User: The target is a rhodanese domain-containing protein from Cyanobacteriota.

Target sequence: MIIIPEPLKSQSRVFDLKKRLDWGEPAFTLIDVRSREAFNSSHITGAVSLVLAELVERALFNLELVRDIYVYGSNDEETATAVDLLIKAGYQNVAVLLGGLAAWKGAGFPIEGNSTVVA

Starting minibinder: MKALEEFIKIAESLGLELFLRQFKLDFRRYRRRAKEFKPEEIEEKRKFKEYYLNKTWEYLSSHFKRFGYSKDFAESVRKDLKKIVFQ

Backbone model:
């Protein structure tokens, strides 16, 4: 099985991201720009919480500009706003994750958070 | 392993928590995938390990300027990382 890197799609589906996660691909980051409270309740497996107000500062401090970044917010409009902020800050490979957490759940993919550990 | 451990401690002291979380997550994904190779997939596994090492090194080295560390320290960290990847 050969590693086949695909270019990051600026409008990415949850299936595209799941494929990379299953492949074990390093060097991409999934950012949840929703509130910390929403993140703690439930979020996509492997997502990191960077609320919109702190997004650019925290990303520039931690992540290299060439990193592939997927973003999701409360809705695709908030997600697009976050992506625009990152692009303006110099990030070269930033994608909207279409449908965010809702689409991820709808596909049956694993989630994390405090609400997922209750039987 | 001393150089990589020291790198991690310095990153913690500098407040690079997102960086470290992402590094650890990438390593966890790597270990899971590396175990899934079949015994006959020797060359595929080697290429996967090389890819992981190269991409992870890009990530780690992007922060060395911020740390102000020498090329010798950076090379020691790379050696430690390579040991983990190819053990």
């Amino acid at each position: 099985m050969i590693i086949i890197p695909e270019p990051l799609k600026s409008q990415s589906r949850v299936f595209d991201l799941k494929k990379r996660l299953d492949w074990g691909e390093p060097a991409f980051t999934l950012i949840d720009v929703r509130s910390r409270e929403a993140f703690n309740s439930s979020h996509i497996t492997g997502a990191v919480s960077l609320v919109l107000a702190e997004l650019v500062e925290r990303a520039l401090f931690n992540l290299e500009l060439v990193r592939d970044i997927y973003v999701y917010g409360s809705n695709d409009e908030e997600t697009a706003t976050a992506v625009d902020l990152l692009i303006k800050a110099g990030y070269q490979n930033v994608a909207v994750l279409l449908g965010g957490l809702a689409a991820w759940k709808g596909a049956g993919f694993p989630i994390e958070g405090n609400s997922t550990v209750v039987a | 392993m001393k150089a990589l451990e020291e790198f991690i401690k310095i990153a913690e002291s500098l407040g690079l928590e997102l960086f470290l979380r992402q590094f650890k997550l990438d390593f966890r994904r790597y270990r899971r995938r590396a175990k899934e190779f079949k015994p006959e997939e020797i060359e595929e596994k080697r290429k996967f390990k090389e890819y992981y090492l190269n991409k992870t090194w890009e990530y780690l080295s992007s922060h060395f300027k911020r740390f102000g560390y020498s090329k010798d320290f950076a090379e020691s960290v790379r050696k430690d990382l390579k040991k983990i990847v190819f053990q």

Reply: Every structure and outcome here is a prediction, and none rests on a binding measurement.

User: Binder Leu25 rests on target Gly46, Lys55 on target Pro26, and Lys47 has no steady partner. Is the L25R+K47E+K55N mutant predicted to bind worse than the starting sequence?

Reply: Yes, it is worse. Arg25 and Asn55 keep the same partners and Glu47 reaches target Ile2, but binder Arg21 leaves target Val48. The shorter, polar asparagine may cover the proline less well, though no mutation is isolated.

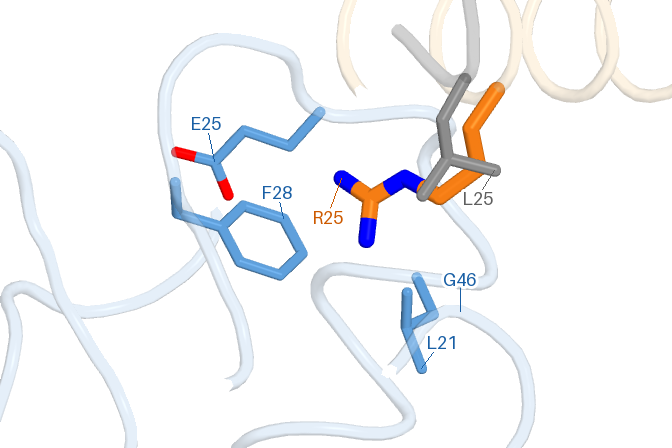
L25R near target Leu21, Glu25, Phe28 and Gly46, with the old side chain gray, the new one orange and target residues blue. Throughout, dashed lines are the polar contacts of just the one model drawn; a bond that most other predictions lack is treated as absent in the text.

User: Binder Asp26 touches target Pro26 and hydrogen-bonds to the Ala27 backbone. Arg33 lies against target Trp23, and Arg66 against Phe61, bonding to its backbone. Does D26L+R33V+R66L make a better predicted binder?

Reply: No, a far worse one. The model cannot place it reliably. None of the new side chains can hydrogen-bond, which may explain the loss.

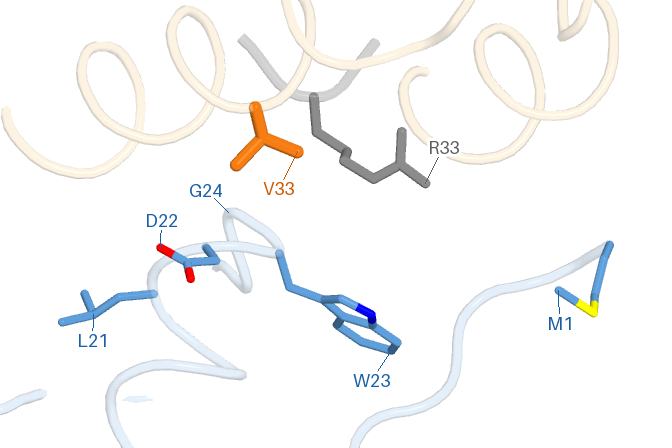
R33V near target Leu21, Asp22, Trp23 and Gly24.

User: Binder Gln22 hydrogen-bonds to target Thr29, Arg33 meets Trp23, and Tyr52 meets Pro26. After Q22N+R33Y+Y52F, is the binder expected to attach better?

Reply: No, it attaches less well, and its position is uncertain. Asparagine may be too short to reach Thr29, but either of the other mutations could be responsible.

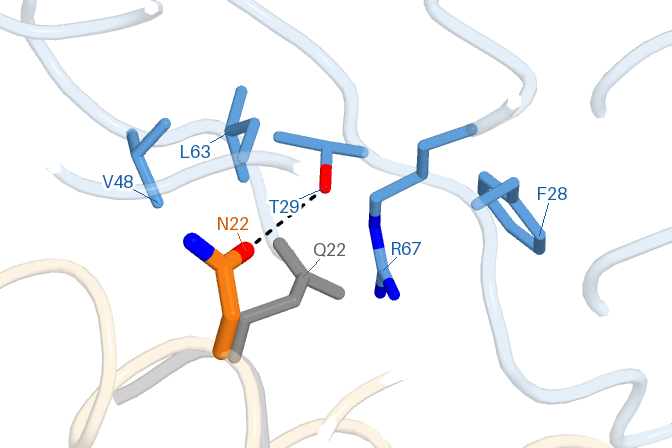
Q22N near target Phe28, Thr29 and Val48.

User: Binder Leu18 nestles among target Val48, Leu50, Asn62 and Leu63. What is the predicted verdict on L18Y: a help, a hindrance or neither?

Reply: A hindrance. Tyr18 hydrogen-bonds to target Arg36 and the Ser49 backbone but loses Leu63, while binder Arg29, Glu44 and Lys55 lose contacts elsewhere. The ring is probably too large for this mostly hydrophobic patch and shifts the binder.

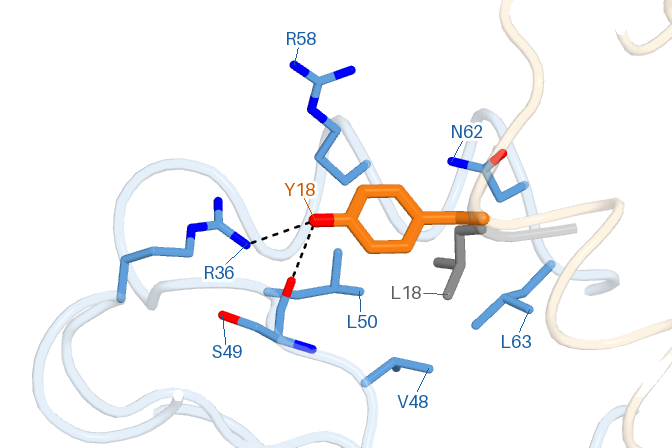
L18Y near target Arg36, Val48, Ser49, Leu50 and Asn62.

User: Binder Leu16 leans on target Phe61, the Phe19 backbone bonds to Asn62, and Phe48 grazes Trp23 and Gly24. Would predicted binding be better or worse after L16I+F19Y+F48I?

Reply: Much worse, apparently. No dependable arrangement of the complex emerges, so contacts cannot explain the result or single out a mutation.

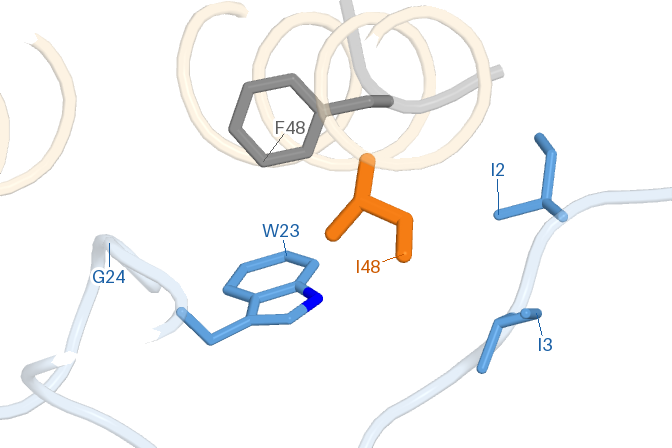
F48I near target Ile2, Ile3, Trp23 and Gly24.

User: L16M+R29T+F48E changes the binder's Leu16 and Phe48 again, along with Arg29, which touches target Leu21. Is this mutant predicted to be worse than the parent sequence?

Reply: Yes, far worse, with no trustworthy binding position. Threonine has less reach than arginine, and glutamate puts a charge near the target's tryptophan ring. Either might contribute.

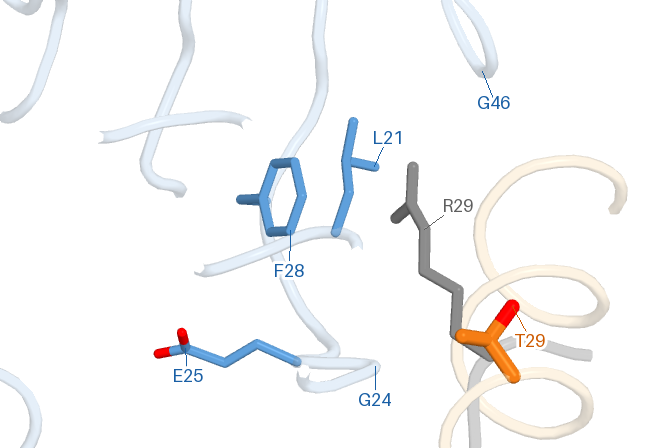
R29T near target Leu21, Gly24 and Glu25.

User: Binder Arg32 hydrogen-bonds to the backbone of target Leu21. Does L16Y+R32M+F48I, which also replaces the residues beside target Phe61 and Trp23, improve predicted binding?

Reply: No, it weakens it. Tyr16 still meets Phe61 and Ile48 rests on Trp23, but Met32 has no steady contact and binder Arg66 stops leaning on Phe61. Methionine cannot donate arginine's hydrogen bond, a plausible part of the cost.

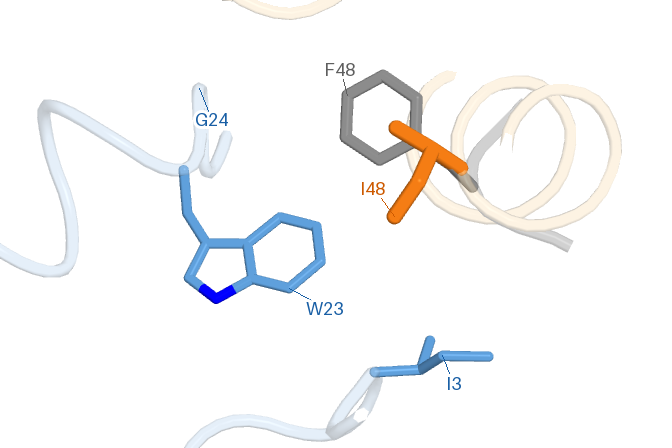
F48I near target Ile3, Trp23 and Gly24.

User: Tyr59, on the binder's third helix, lies against target Glu64 and Arg67. Is the binder predicted to attach better after Y59V?

Reply: Yes, far better, and this mutant becomes the parent sequence. Val59 keeps only Glu64. Binder Phe19 settles against target Asn62, while binder Arg21, Leu25 and Arg29 lose contacts. Perhaps the bulky tyrosine keeps the binder from seating well against this target loop.

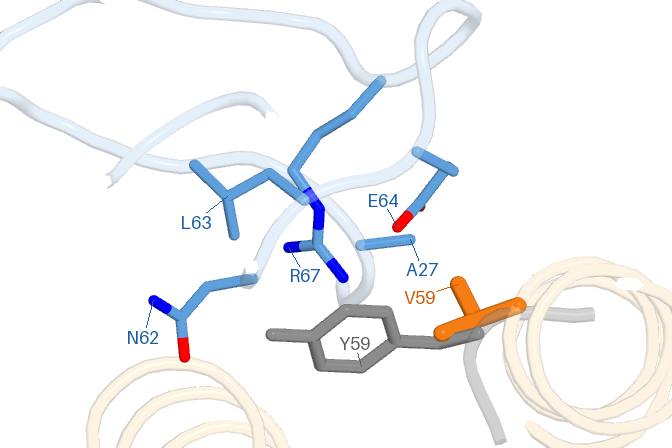
Y59V near target Asn62, Glu64 and Arg67.

User: In the new parent, Leu18 touches target Leu50 and Asn62, Leu20 has no steady partner, and Phe48 rests on Trp23. Is L18I+L20V+F48Y expected to help, hinder or do neither?

Reply: It helps, and all three mutations join Y59V in the parent sequence. Ile18 adds target Val48, and Tyr48 meets Gly24 and hydrogen-bonds to its backbone. Val20 stays out of contact. Binder Gln22 gains a bond to the target Phe28 backbone, and Leu25 and Arg29 regain their partners. Better packing and the new hydroxyl are plausible causes, but neither is isolated.

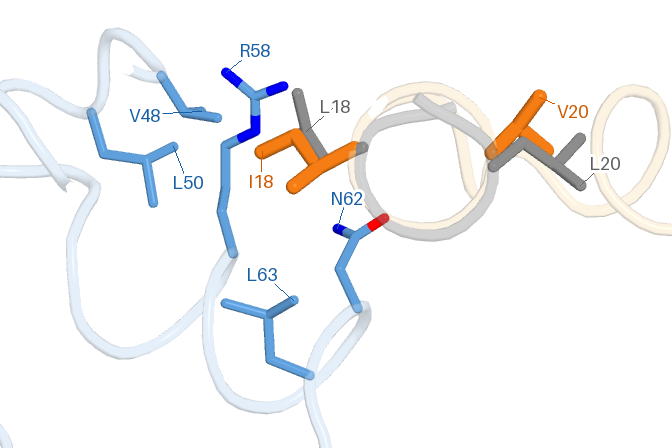
L18I and L20V, with target Val48, Leu50, Asn62 and Leu63.

User: Binder Asp26 bonds to the target backbone at Ala27, Tyr48 does so at Gly24, and Lys55 touches Pro26. Would predicted binding be better or worse after D26N+Y48W+K55R?

Reply: Far worse. Asn26 bonds to the target Pro26 backbone instead, Trp48 to the Trp23 backbone, and Arg55 forms a salt bridge with Glu25. Binder Phe19, Gln22 and Arg33 each lose a contact. The new polar links apparently do not make up for those displaced.

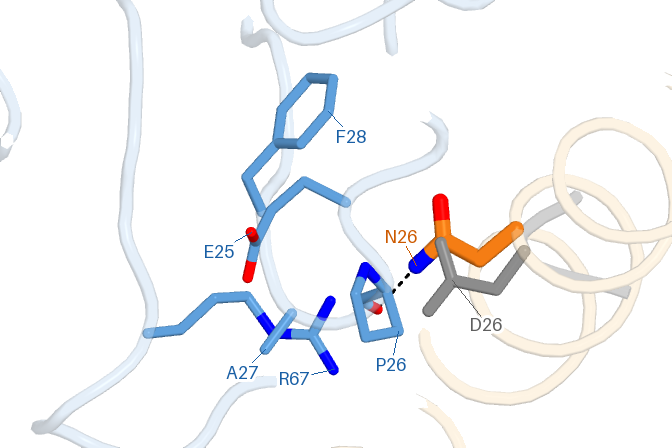
D26N near target Glu25, Pro26, Ala27 and Arg67.

User: Binder Gln22 hydrogen-bonds to target Thr29 and the Phe28 backbone. Is the Q22E mutant predicted to be worse than the parent sequence?

Reply: No, it is about equivalent, and the parent stays. Glu22 keeps Thr29 but loses Phe28, while binder Arg21 picks up target Val48 and the Ala47 backbone. Glutamate has nearly glutamine's shape, which probably preserves the fit.

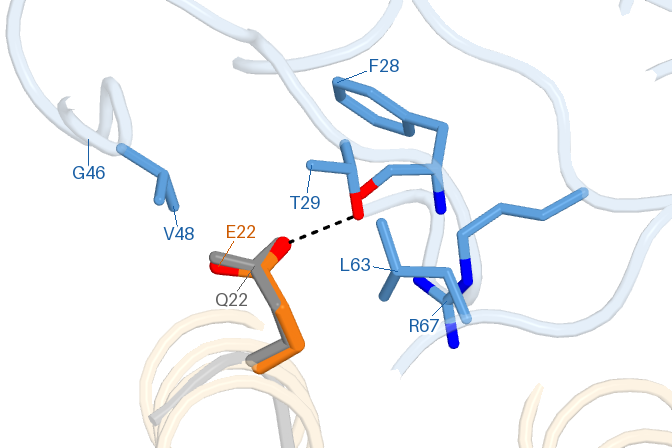
Q22E near target Phe28, Thr29 and Val48.

User: Does Q22Y, replacing that same glutamine beside target Phe28 and Thr29, make a better predicted binder?

Reply: No, a much worse one. Tyr22 lies on target Thr29 and Val48 and bonds to the backbone at Leu30 and Gly46. Despite some gains nearby, binder Leu16 and Phe19 lose packing against target Asn62, and Leu25 leaves Gly46. The rigid ring probably displaces the binder's second helix.

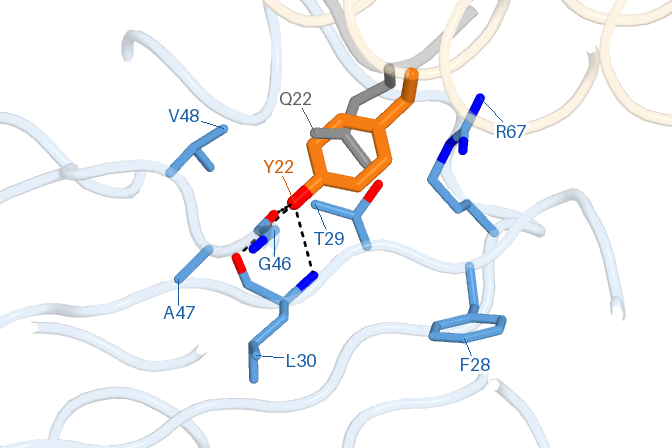
Q22Y near target Thr29, Leu30, Gly46 and Val48.

User: Binder Phe19 sits against target Asn62, Glu36 only brushes Asp22, and Lys55 touches Pro26. After F19Y+E36Y+K55L, is the binder expected to attach better?

Reply: No, far less well. Tyr19 and Leu55 keep their partners, and Tyr36 has no steady one. Binder Tyr48 loses packing on target Gly24, and Tyr51 trades Pro26 for Ile4. These modest shifts do not clearly explain so large a drop.

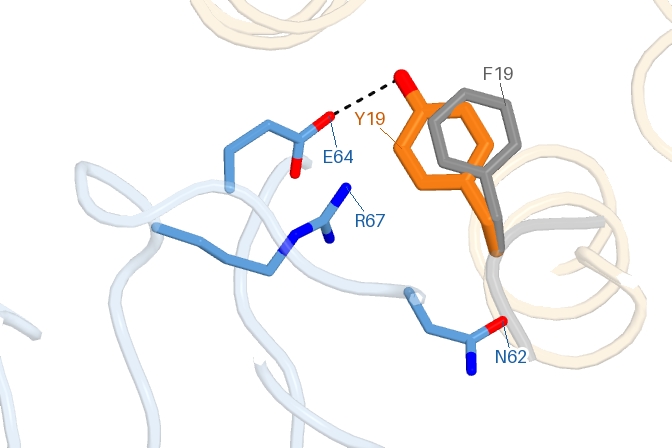
F19Y near target Asn62, Glu64 and Arg67.

User: And the predicted verdict on E36V alone, replacing the binder glutamate that skims target Asp22: help, hindrance or neither?

Reply: A large hindrance. Val36 makes no steady contact, binder Arg32 loses its bond to the target Leu21 backbone, and Arg33 leaves Gly24. Glutamate may hold these arginines in place along their shared helix. Tyrosine would lack that charge too, so this also fits the previous mutant.

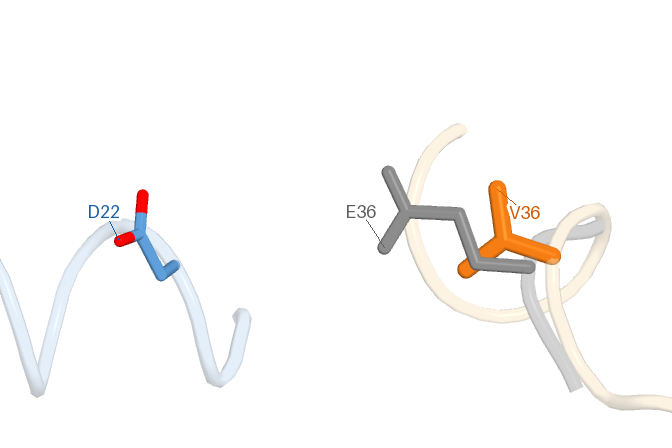
E36V near target Asp22.

User: Leu16, in a binder loop, touches target Phe61 and Asn62. Would predicted binding be better or worse after L16Q?

Reply: Worse, apparently. Gln16 stays on Phe61 and bonds to its backbone but loses Asn62. Other contacts reshuffle, with binder Gln22 losing target Phe28 and Leu25 losing Gly46. Leucine's shape and hydrophobicity may both matter, since the mutants carrying isoleucine, methionine or tyrosine here also fare worse, albeit alongside other mutations.

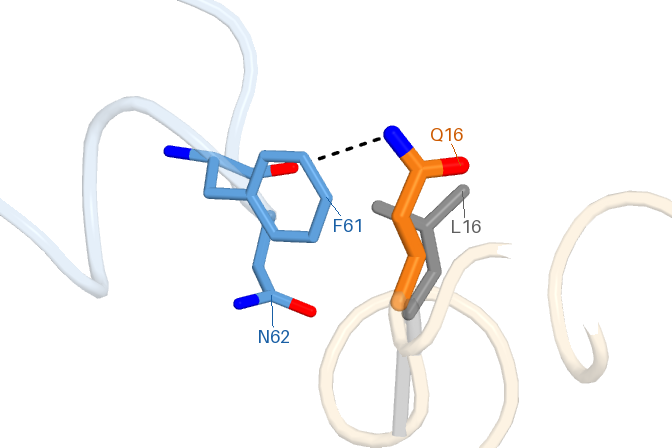
L16Q near target Phe61 and Asn62.

User: Binder Ile18 touches target Val48, Leu50 and Asn62, Gln22 bonds to Phe28 and Thr29, and Asp26 bonds to Ala27. Is I18V+Q22M+D26E predicted to be worse than the parent sequence?

Reply: No, it is roughly equivalent, and the parent stays. Val18 loses Leu50, and Met22 rests on Thr29 without hydrogen bonds. Glu26 keeps the Ala27 backbone bond and adds a salt bridge with target Arg67. Gains and losses may cancel, or each mutation may simply be tolerated.

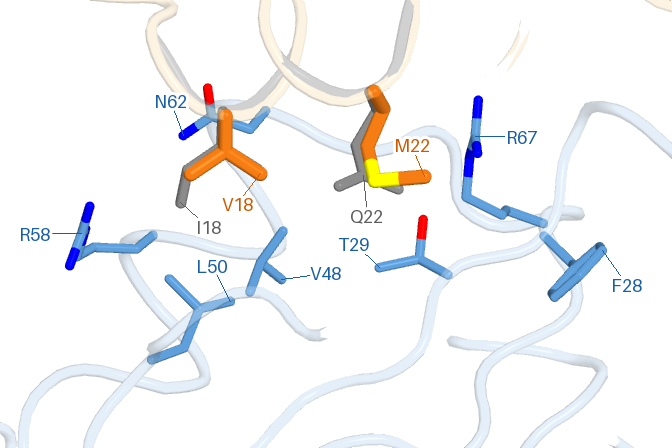
I18V and Q22M near target Thr29, Val48, Leu50 and Asn62.

User: Binder Tyr51 lies against target Trp23 and Pro26. Does Y51H make a better predicted binder?

Reply: No, a worse one. His51 keeps Trp23, reaches Ile4 and hydrogen-bonds to Glu25, but gives up Pro26. Farther away, binder Leu16 and Phe19 lose packing on target Asn62 as other contacts form around Glu64. The smaller, more polar ring probably covers the tryptophan and proline less well.

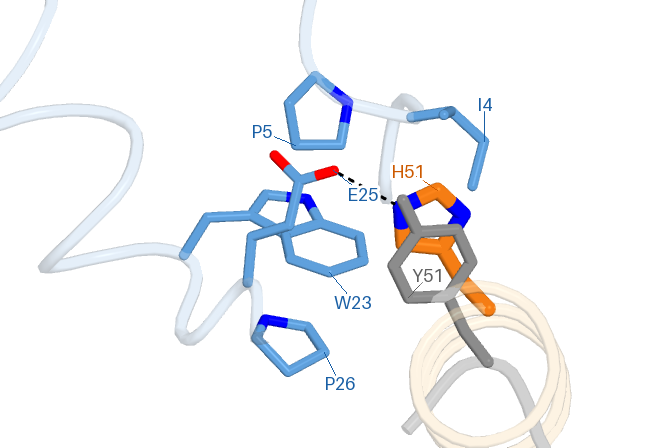
Y51H near target Ile4, Trp23, Glu25 and Pro26.

User: Which design comes out best overall?

Reply: The one carrying L18I+L20V+F48Y+Y59V. It is predicted to bind far better than the starting sequence, and its interface is modelled with confidence.

Its sequence is: MKALEEFIKIAESLGLEIFVRQFKLDFRRYRRRAKEFKPEEIEEKRKYKEYYLNKTWEVLSSHFKRFGYSKDFAESVRKDLKKIVFQ

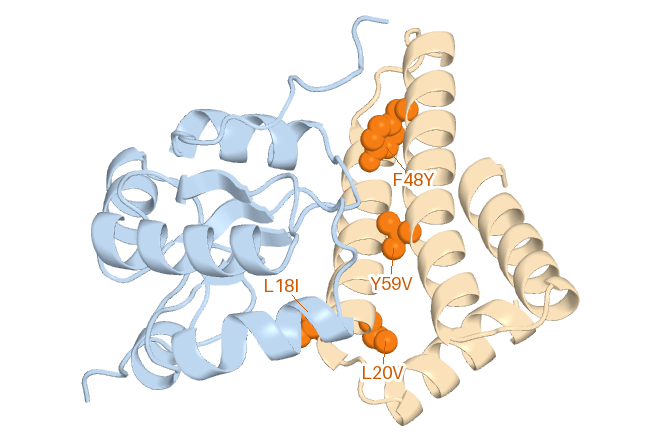
The final complex, with the target pale blue, the binder pale orange and side chains that differ from the start as orange spheres.

User: What does this target want from a binder?

Reply: The predictions favor a close fit to two regions. Around target Val48, Leu50 and Phe61 to Glu64, they favor leucine at binder position 16, a medium aliphatic side chain such as isoleucine at 18, and compact valine over tyrosine at 59, the clearest single gain. Binder Phe19 and Arg66 add hydrogen bonds there.

Along target Leu21 to Thr29, they favor tyrosines at binder positions 48 and 51, an acidic residue at 26 to bond to the Ala27 backbone, and a flexible side chain of about glutamine's length at 22. Binder Arg29, Arg32, Arg33, Tyr52 and Lys55 also line this stretch, though their roles, like those of positions 26 and 48, rest on combined mutations. Glu36 seems worth keeping despite hardly touching the target.

The predictions disfavor tyrosine at binder positions 18 and 22, glutamine at 16, valine at 36 and histidine at 51. Most of these form new hydrogen bonds yet are predicted to bind worse, so an extra bond seems a poor trade when it disturbs the surrounding fit.